Designing a nanobody against ribosomal protein eS6

The starting design is a 126-residue nanobody that sits against a strand of its target, small ribosomal subunit protein eS6 from Methanocaldococcus jannaschii, and reaches toward the target's C-terminal tail. All structures and binding outcomes here are computed predictions, not measurements.

Target sequence: MPTAKFVVADPKTGRCYQIEADNTPLVGKKIGEVFDGKIIGLEGYKLQIRGGTDSSGFPMRPDIHGSRKVRVLLSAPPGFKPKRKGERRRKTVRGNTIAPDIVQINVKVVEYGEKSIPELLGLEGGENQEQ

Starting nanobody: QVQLVESGGGLVQPGGSLRLSCVASGFSTDPDIIYAMGWFRQAPGKEREGLSRIIMGRRGRTSYSDSVKGRFTISRDNAKNTVYLQMNSLKPEDTAVYYCARGGVNTLEPEEYYYWGQGTQVTVSS

Predicted structure:
Amino acid sequence: MPTAKFVVADPKTGRCYQIEADNTPLVGKKIGEVFDGKIIGLEGYKLQIRGGTDSSGFPMRPDIHGSRKVRVLLSAPPGFKPKRKGERRRKTVRGNTIAPDIVQINVKVVEYGEKSIPELLGLEGGENQEQ
Amino acid sequence: QVQLVESGGGLVQPGGSLRLSCVASGFSTDPDIIYAMGWFRQAPGKEREGLSRIIMGRRGRTSYSDSVKGRFTISRDNAKNTVYLQMNSLKPEDTAVYYCARGGVNTLEPEEYYYWGQGTQVTVSS
Repeated sequence: MPTAKFVVADPKTGRCYQIEADNTPLVGKKIGEVFDGKIIGLEGYKLQIRGGTDSSGFPMRPDIHGSRKVRVLLSAPPGFKPKRKGERRRKTVRGNTIAPDIVQINVKVVEYGEKSIPELLGLEGGENQEQ
Repeated sequence: QVQLVESGGGLVQPGGSLRLSCVASGFSTDPDIIYAMGWFRQAPGKEREGLSRIIMGRRGRTSYSDSVKGRFTISRDNAKNTVYLQMNSLKPEDTAVYYCARGGVNTLEPEEYYYWGQGTQVTVSS
């Protein structure tokens, strides 16, 4: 029922794709884990979880276990982009574990299937009927 | 909250036509997000059946089930956040509640659709 925006980075082409899909199969998985791309319509592909953002806009961090929000002193992304060298600020972030309220999930292709991503998503090849 | 609302159902004689509309509200309008919109139906005593879907994005690639191919046409008007199902050459067997749904790409399987409308009744009877 709840969906997320999957931001798929393709290292071979340098392109990114945004796909809406159910995040339920990934609940409980952590940043760094690999999953079957069929879940988001990319059959034959393997994708690695790189991060995500919850419904309130708070980013996940790989170095914080769990799925809870925490306030931490940060010196680098995710969650804080310093404007000066050495700058730190306390920011709210999320742990490294996917929860139902993670509404954006950043992933990277780590294994390629037979068809290209544009072909699988219906962006090229075959008939296109726009009305 | 997100919502899909169907309209355009009703009573029609065999051989007639109807055009169903599905208005989406509350969803992101980012045109770069790829998802599918689909039409489904469920007749009394039968399982919900996928009829047609359109991949929402820059190009609107469409797909049809064999049972409706050639008679039904899915289309969209992005400016109105609306998807249509033009139903021609209607038969009594087309009598069902028709549903609009939003889901993942590459399927007409109901399990792959995440958001559903309330349904609209279509009755084909002489």

Residues are numbered sequentially along each chain, not by an antibody scheme, and every change is made in the binder.

In CDR1, the backbone of I34 hydrogen-bonds to the backbone of target Q18 and E20, and the residue also rests against target L121 and L123. Binder I33 and Y35 flank target E20, which forms a salt bridge with R102 of CDR3. Binder Y114 and Y115 lie by target T3, while R59 and R61 of CDR2 and framework R76 meet the tail.

Which way does Y115T shift affinity for the target?

Prediction: Upward; affinity likely rises. This CDR3 position gives up its hydrogen bond and packing with target T3, but neighboring Y114 gains contact with target M1 and a hydrogen bond to target E20. The smaller threonine may leave Y114 room to settle. This candidate becomes the current lead.

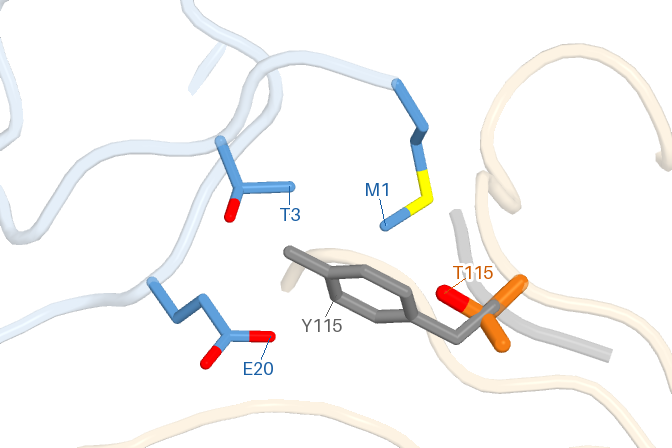
Y115T beside target M1, T3 and E20, with the old side chain gray, the new one orange and target residues blue. Dashes in these pictures mark polar contacts in a single prediction; a bond that most other predictions lack is treated as absent in the text.

What does G60R do to the interaction with the target?

Prediction: It likely loosens the interaction. The CDR2 glycine has no lasting contact, whereas arginine forms a salt bridge with target E130 and a backbone hydrogen bond to target N128. However, binder Y35 loses target E20 and binder Y114 loses target M1, which may outweigh the gains on the tail.

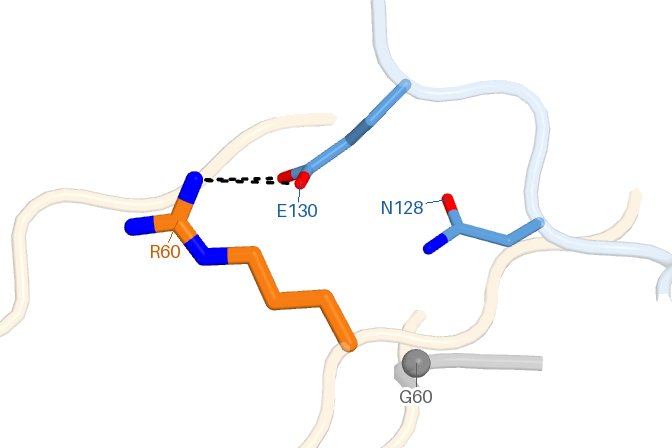
G60R with target N128 and E130.

Is the candidate with I34K, R61Q and R102E an improvement over the current lead?

Prediction: No, it is a large step backward, and the binder cannot be placed reliably. In the lead, binder I34 lies against target leucines, R61 meets target G122 and R102 pairs with target E20. A charge in a greasy patch and an acid facing an acid are both plausible causes, though neither is tested alone.

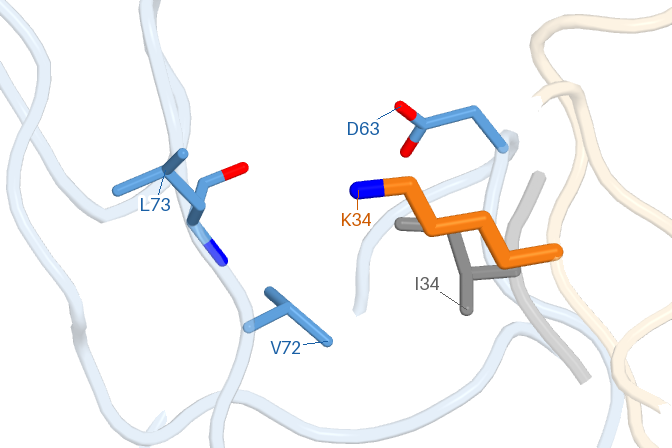
I34K, with the old binder laid onto the new pose, near target D63, V72 and L73.

Do G60S, V105G and Y114H together damage binding?

Prediction: They do; modelled binding suffers badly. No trustworthy pose emerges, so the new contacts are unknown. In the lead's CDR3, V105 leans on target L121, and Y114 spans target M1, T3 and E20 through D22. Shrinking both may remove needed support, although G60S in CDR2 could also contribute.

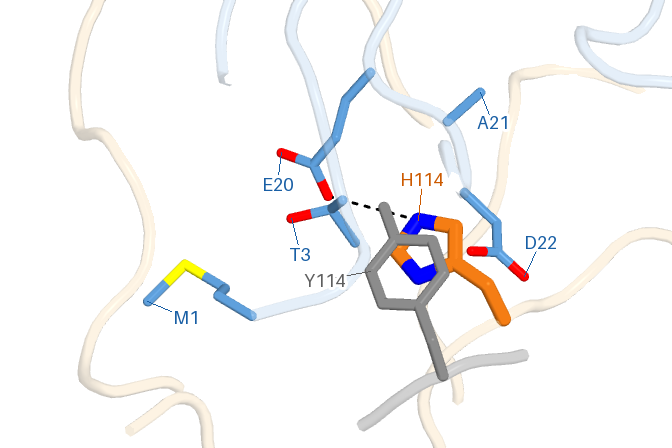
Y114H with target M1, T3, E20, A21 and D22.

Should the candidate with R61T and E112R be considered a downgrade?

Prediction: No, it is a large upgrade and becomes the current lead. The contacts explain little. Binder position 61 goes from packing against target G122 to grazing the tail, R112 in CDR3 just reaches target D22, and binder N106 gains a hydrogen bond to the backbone of target L120. Replacing an acid with a base near that aspartate may help, but the two changes arrive together.

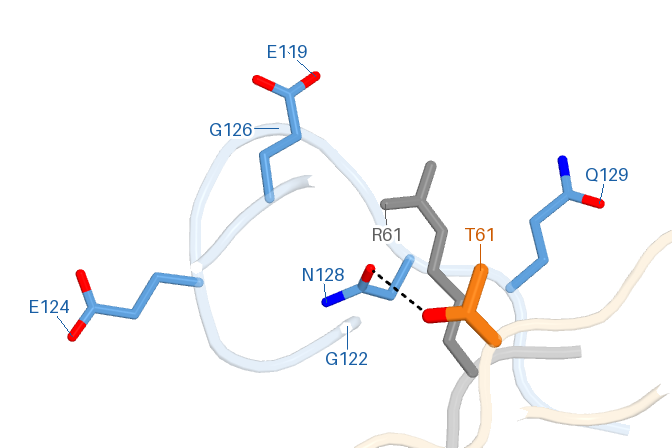
R61T among target E119, G122, E124, G126, N128 and Q129.

In which direction does T61S move affinity?

Prediction: Neither; affinity is likely about the same. Serine settles against target G122, which threonine only brushes, but the pose shifts, parting binder I34 from target L123 and binder Y114 from target A21. These effects may cancel, and the lead keeps T61.

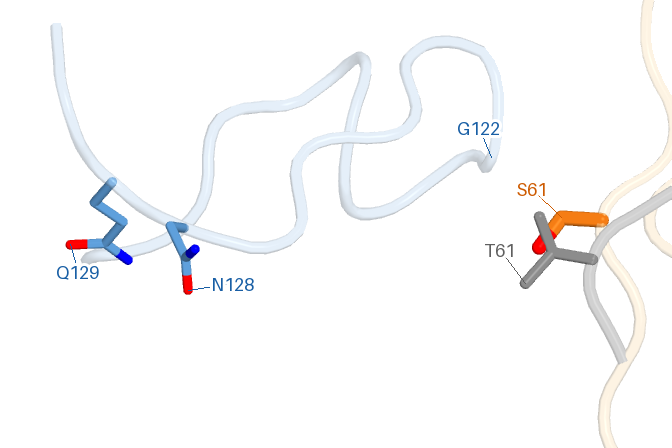
T61S with target G122, N128 and Q129.

What do P31R, R59G and V105F do to the interaction?

Prediction: They are expected to loosen it. Position 31 in CDR1 stays clear of the target, and position 59 in CDR2 remains marginal. Phenylalanine presses into target A21, I39, I40 and G41, an area that valine only skims. The pose shifts, and binder Y35 and Y114 lose packing on the target strand, suggesting that the ring is too bulky.

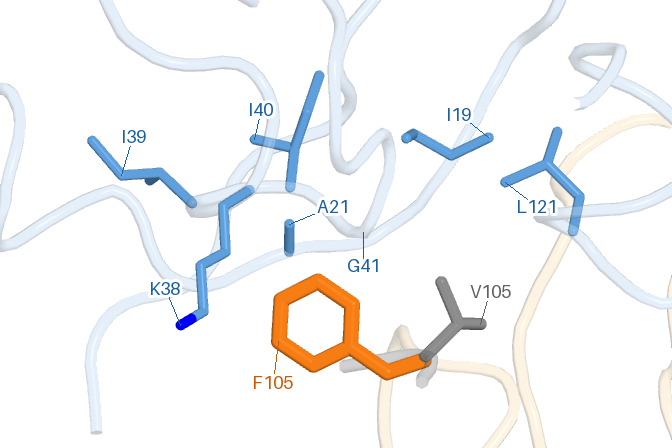
V105F with target I19, A21, K38 through G41, and L121.

Does the candidate with R59T and Y114N improve on the current lead?

Prediction: No, it falls far behind. Binder T59 gains a hydrogen bond to the backbone of target G122. Asparagine, however, keeps only target M1 and T3, losing the tyrosine's hold on target E20 and A21 as the pose moves. Both candidates that replace Y114 fare very poorly, which suggests its large ring matters, though neither isolates it.

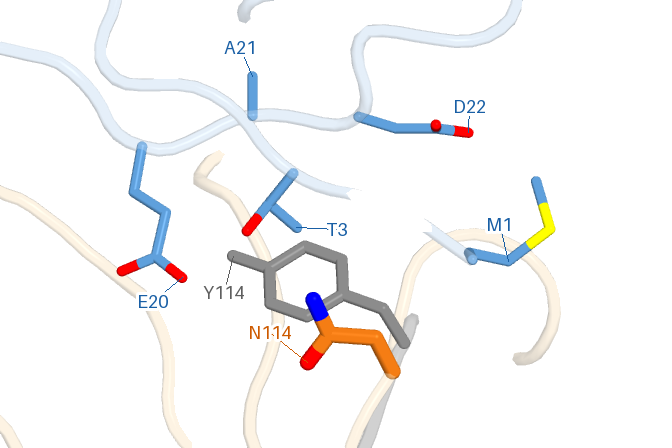
Y114N beside target M1, T3, E20, A21 and D22.

Do T61N and T62Q harm binding to the target?

Prediction: They do not; computed binding is stable. Where the two CDR2 threonines make little or no contact, N61 hydrogen-bonds to the backbone of target G122 and E124, and Q62 to that of target E127. The tail may be too flexible for these bonds to repay the cost of ordering it. The lead is unchanged.

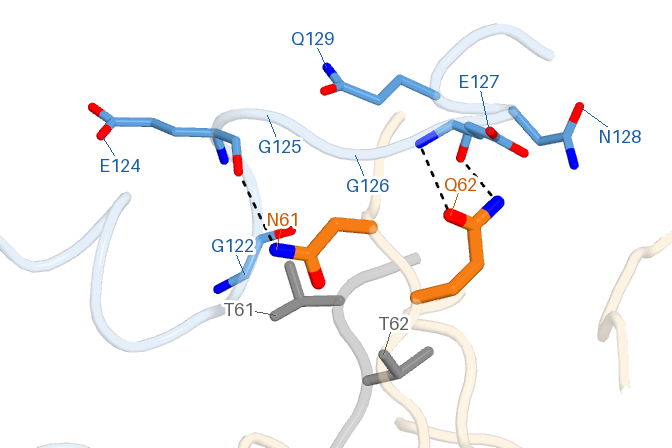
T61N and T62Q along target G122 and E124 through Q129.

Is the candidate with D32T and T62H a downgrade from the current lead?

Prediction: No, it is essentially a lateral move. In CDR1, T32 turns a faint contact with target Q18 into a hydrogen bond, and in CDR2, H62 newly bonds to target N128. The pose shifts, the added polar contacts bring no clear benefit, and neither change is kept.

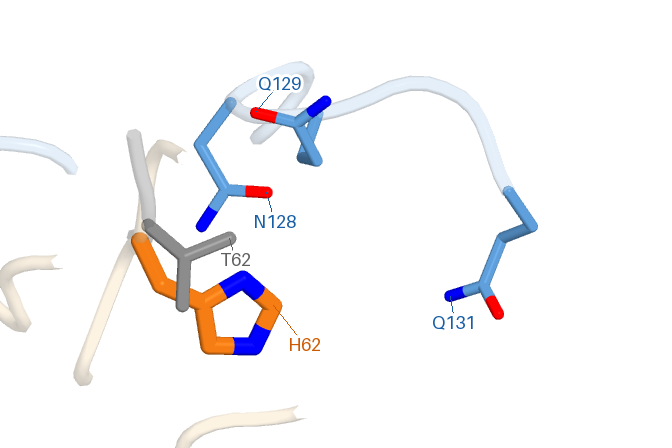
T62H with target N128, Q129 and Q131.

Which way do I33Q, I34Q and T62L shift affinity?

Prediction: Downward; affinity likely drops. Binder Q33 adds a hydrogen bond to target E20, and L62 pairs its backbone with the target's tail. Binder Q34 keeps the backbone bonds to the strand but packs against target L121 instead of L123 in a shifted pose. Polar glutamine probably suits this leucine patch less well than isoleucine does, although any of the three changes could be responsible.

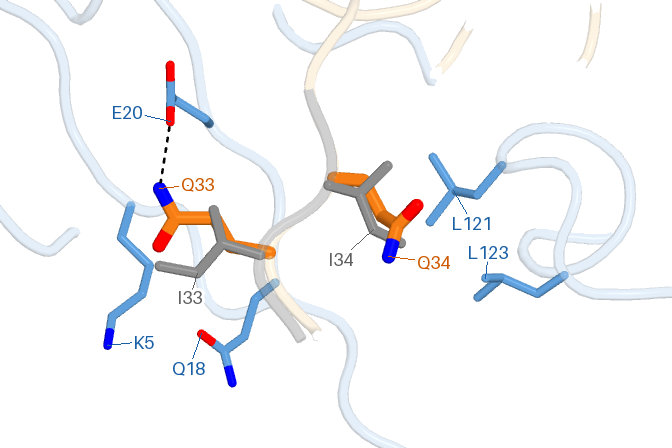
I33Q and I34Q with target K5, Q18, E20, L121 and L123.

How does V105I affect the interaction with the target?

Prediction: It likely loosens it. Valine lightly brushes target I19, I40, G41 and L121, while isoleucine sits firmly against the last two. The contacts alone do not explain the decline. Taken with the phenylalanine candidate, it suggests that this site tolerates extra bulk poorly.

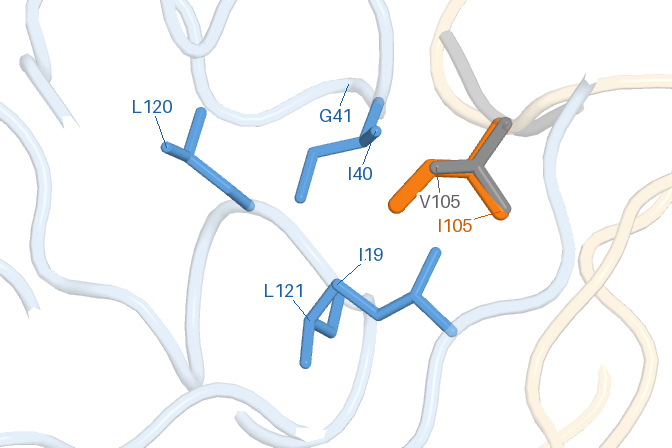
V105I among target I19, I40, G41, L120 and L121.

Is the candidate with G104L and T115Y an improvement over the current lead?

Prediction: Yes, a slight one, and both changes are carried forward. In CDR3, leucine reaches target A21, I40 and G41, a nonpolar surface that glycine has no side chain to cover. The restored Y115 regains its bond to target T3, while binder Y114 trades target E20 for D22. Since removing Y115 helps in the starting design, leucine is the likelier source of the gain, but it is not tested alone.

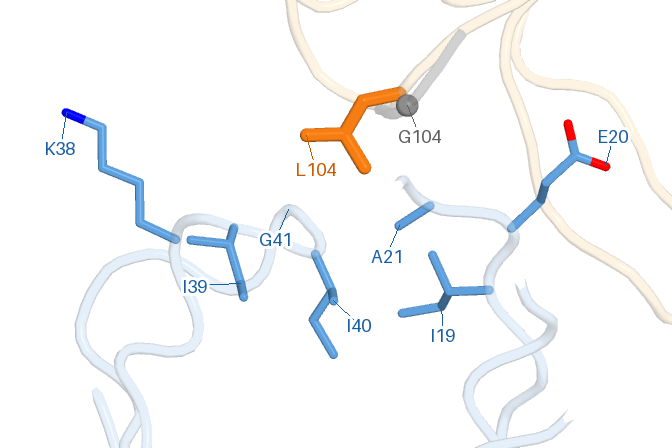
G104L with target I19 through A21 and K38 through G41.

Does T61R damage binding to the target?

Prediction: It does not; modelled binding holds steady, and the lead retains threonine. In this lead, T61 hydrogen-bonds to target G122 and Q129. Arginine instead bonds to the backbone of target E119, E124 and G125 and forms a salt bridge with target E127. Such indifference to the reversal hints that E112R drives the earlier large gain, though the background now differs.

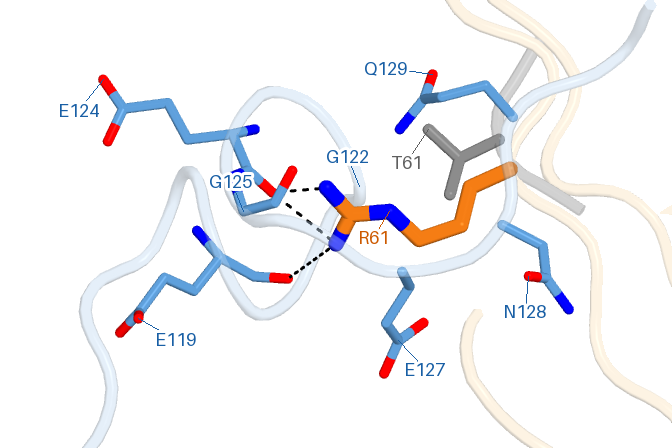
T61R among target E119, G122, E124, G125 and E127 through Q129.

Should the candidate with D30Y and G60R count as a downgrade?

Prediction: Yes, a downgrade. Position 30 in CDR1 moves from grazing target Q18 to lying against target K5, and binder R60 replaces glycine's backbone bond to target E130 with a salt bridge. The pose shifts, and binder I34 loses target L121 and L123. As with G60R alone, a new grip on the tail seems to cost more central packing.

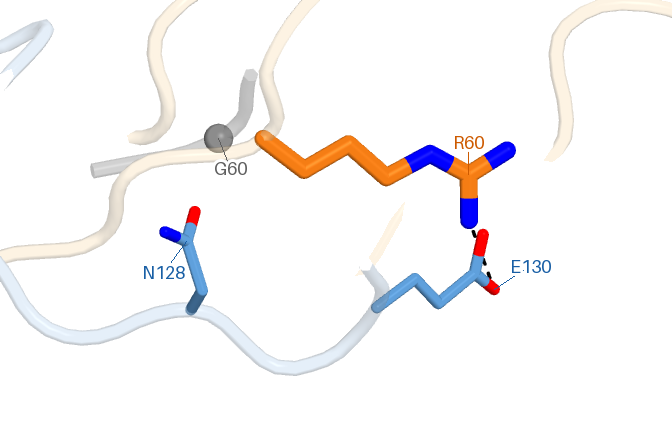
G60R beside target N128 and E130.

In which direction do I55V, T61A and R102N move affinity?

Prediction: Downward; affinity likely drops sharply. In CDR2, V55 hardly reaches target L121, where isoleucine packs, and A61 cannot keep threonine's hydrogen bonds. Binder N102 loses the salt bridge to target E20, and binder Y35 leaves that glutamate as the pose shifts. Both candidates lacking R102 fall far behind, pointing to the charge pair without proving its role.

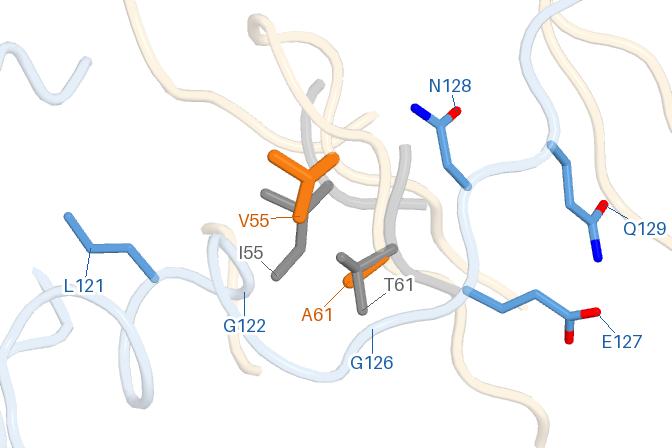
T61A and I55V with target L121, G122 and G126 through Q129.

What do I55T, R59G and V105S do to the interaction?

Prediction: They likely tighten it slightly, and this candidate becomes the current lead. Binder position 55 moves from target L121 to G122, and G59 gives up arginine's hold on target L123. Binder S105 packs against target L121 and hydrogen-bonds to its backbone, which valine's side chain cannot do. A small polar residue plausibly suits this helix end, though the credit belongs to the set.

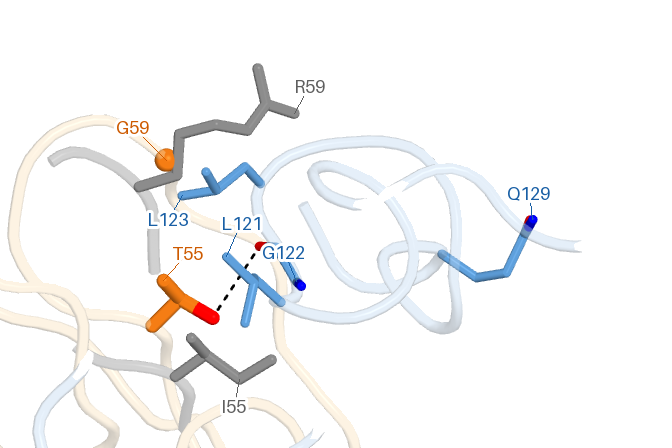
R59G and I55T with target L121, G122, L123 and Q129.

Does D32N improve on the current lead?

Prediction: No, it is on par and is not kept. Aspartate and asparagine both merely brush target Q18, so the charge at this CDR1 position appears to matter little.

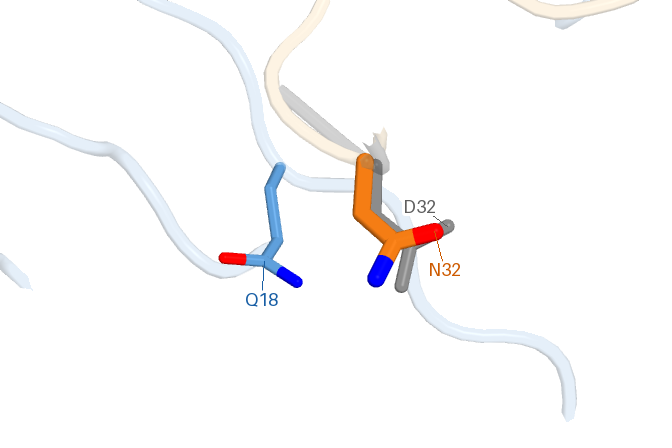
D32N beside target Q18.

The best design overall carries I55T, R59G, R61T, G104L, V105S and E112R, with Y115 back as it starts. It is predicted to bind far better than the starting nanobody, and its interface is modelled with confidence.

Final nanobody: QVQLVESGGGLVQPGGSLRLSCVASGFSTDPDIIYAMGWFRQAPGKEREGLSRITMGRGGTTSYSDSVKGRFTISRDNAKNTVYLQMNSLKPEDTAVYYCARGLSNTLEPERYYYWGQGTQVTVSS

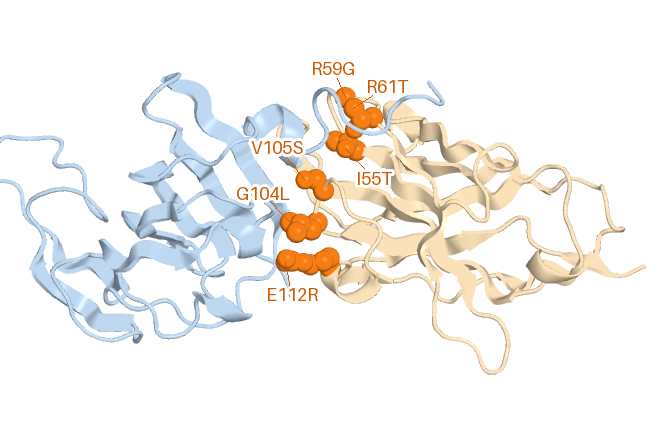
The final complex, with the target pale blue, the binder pale orange and side chains that differ from the start as orange spheres.

The predictions favor a binder anchored on the target strand around Q18 and E20. That means a hydrophobic I34 with its backbone paired to the strand, I33 and Y35 packed alongside, a positive R102 facing target E20, and a large aromatic Y114 over target T3, A21 and D22. In the rest of CDR3, they favor leucine at 104 against target I40, a small hydrogen-bonding residue at 105 beside N106 at the end of the target's last helix, and arginine at 112, which in the final model bonds to the backbone of target K38 and I39. Most of these preferences are inferred from combined changes.

Binder positions 32, 61 and 62 accept the polar substitutions tried with little predicted effect when the anchors are left alone, the exception being the gain R61T shares with E112R. The predictions argue against arginine at 60, anything larger than valine at 105, polar or charged replacements for I34, and the loss of R102 or Y114. They give little reward for extra bonds to the far end of the target's tail, especially when packing on the strand is given up in exchange.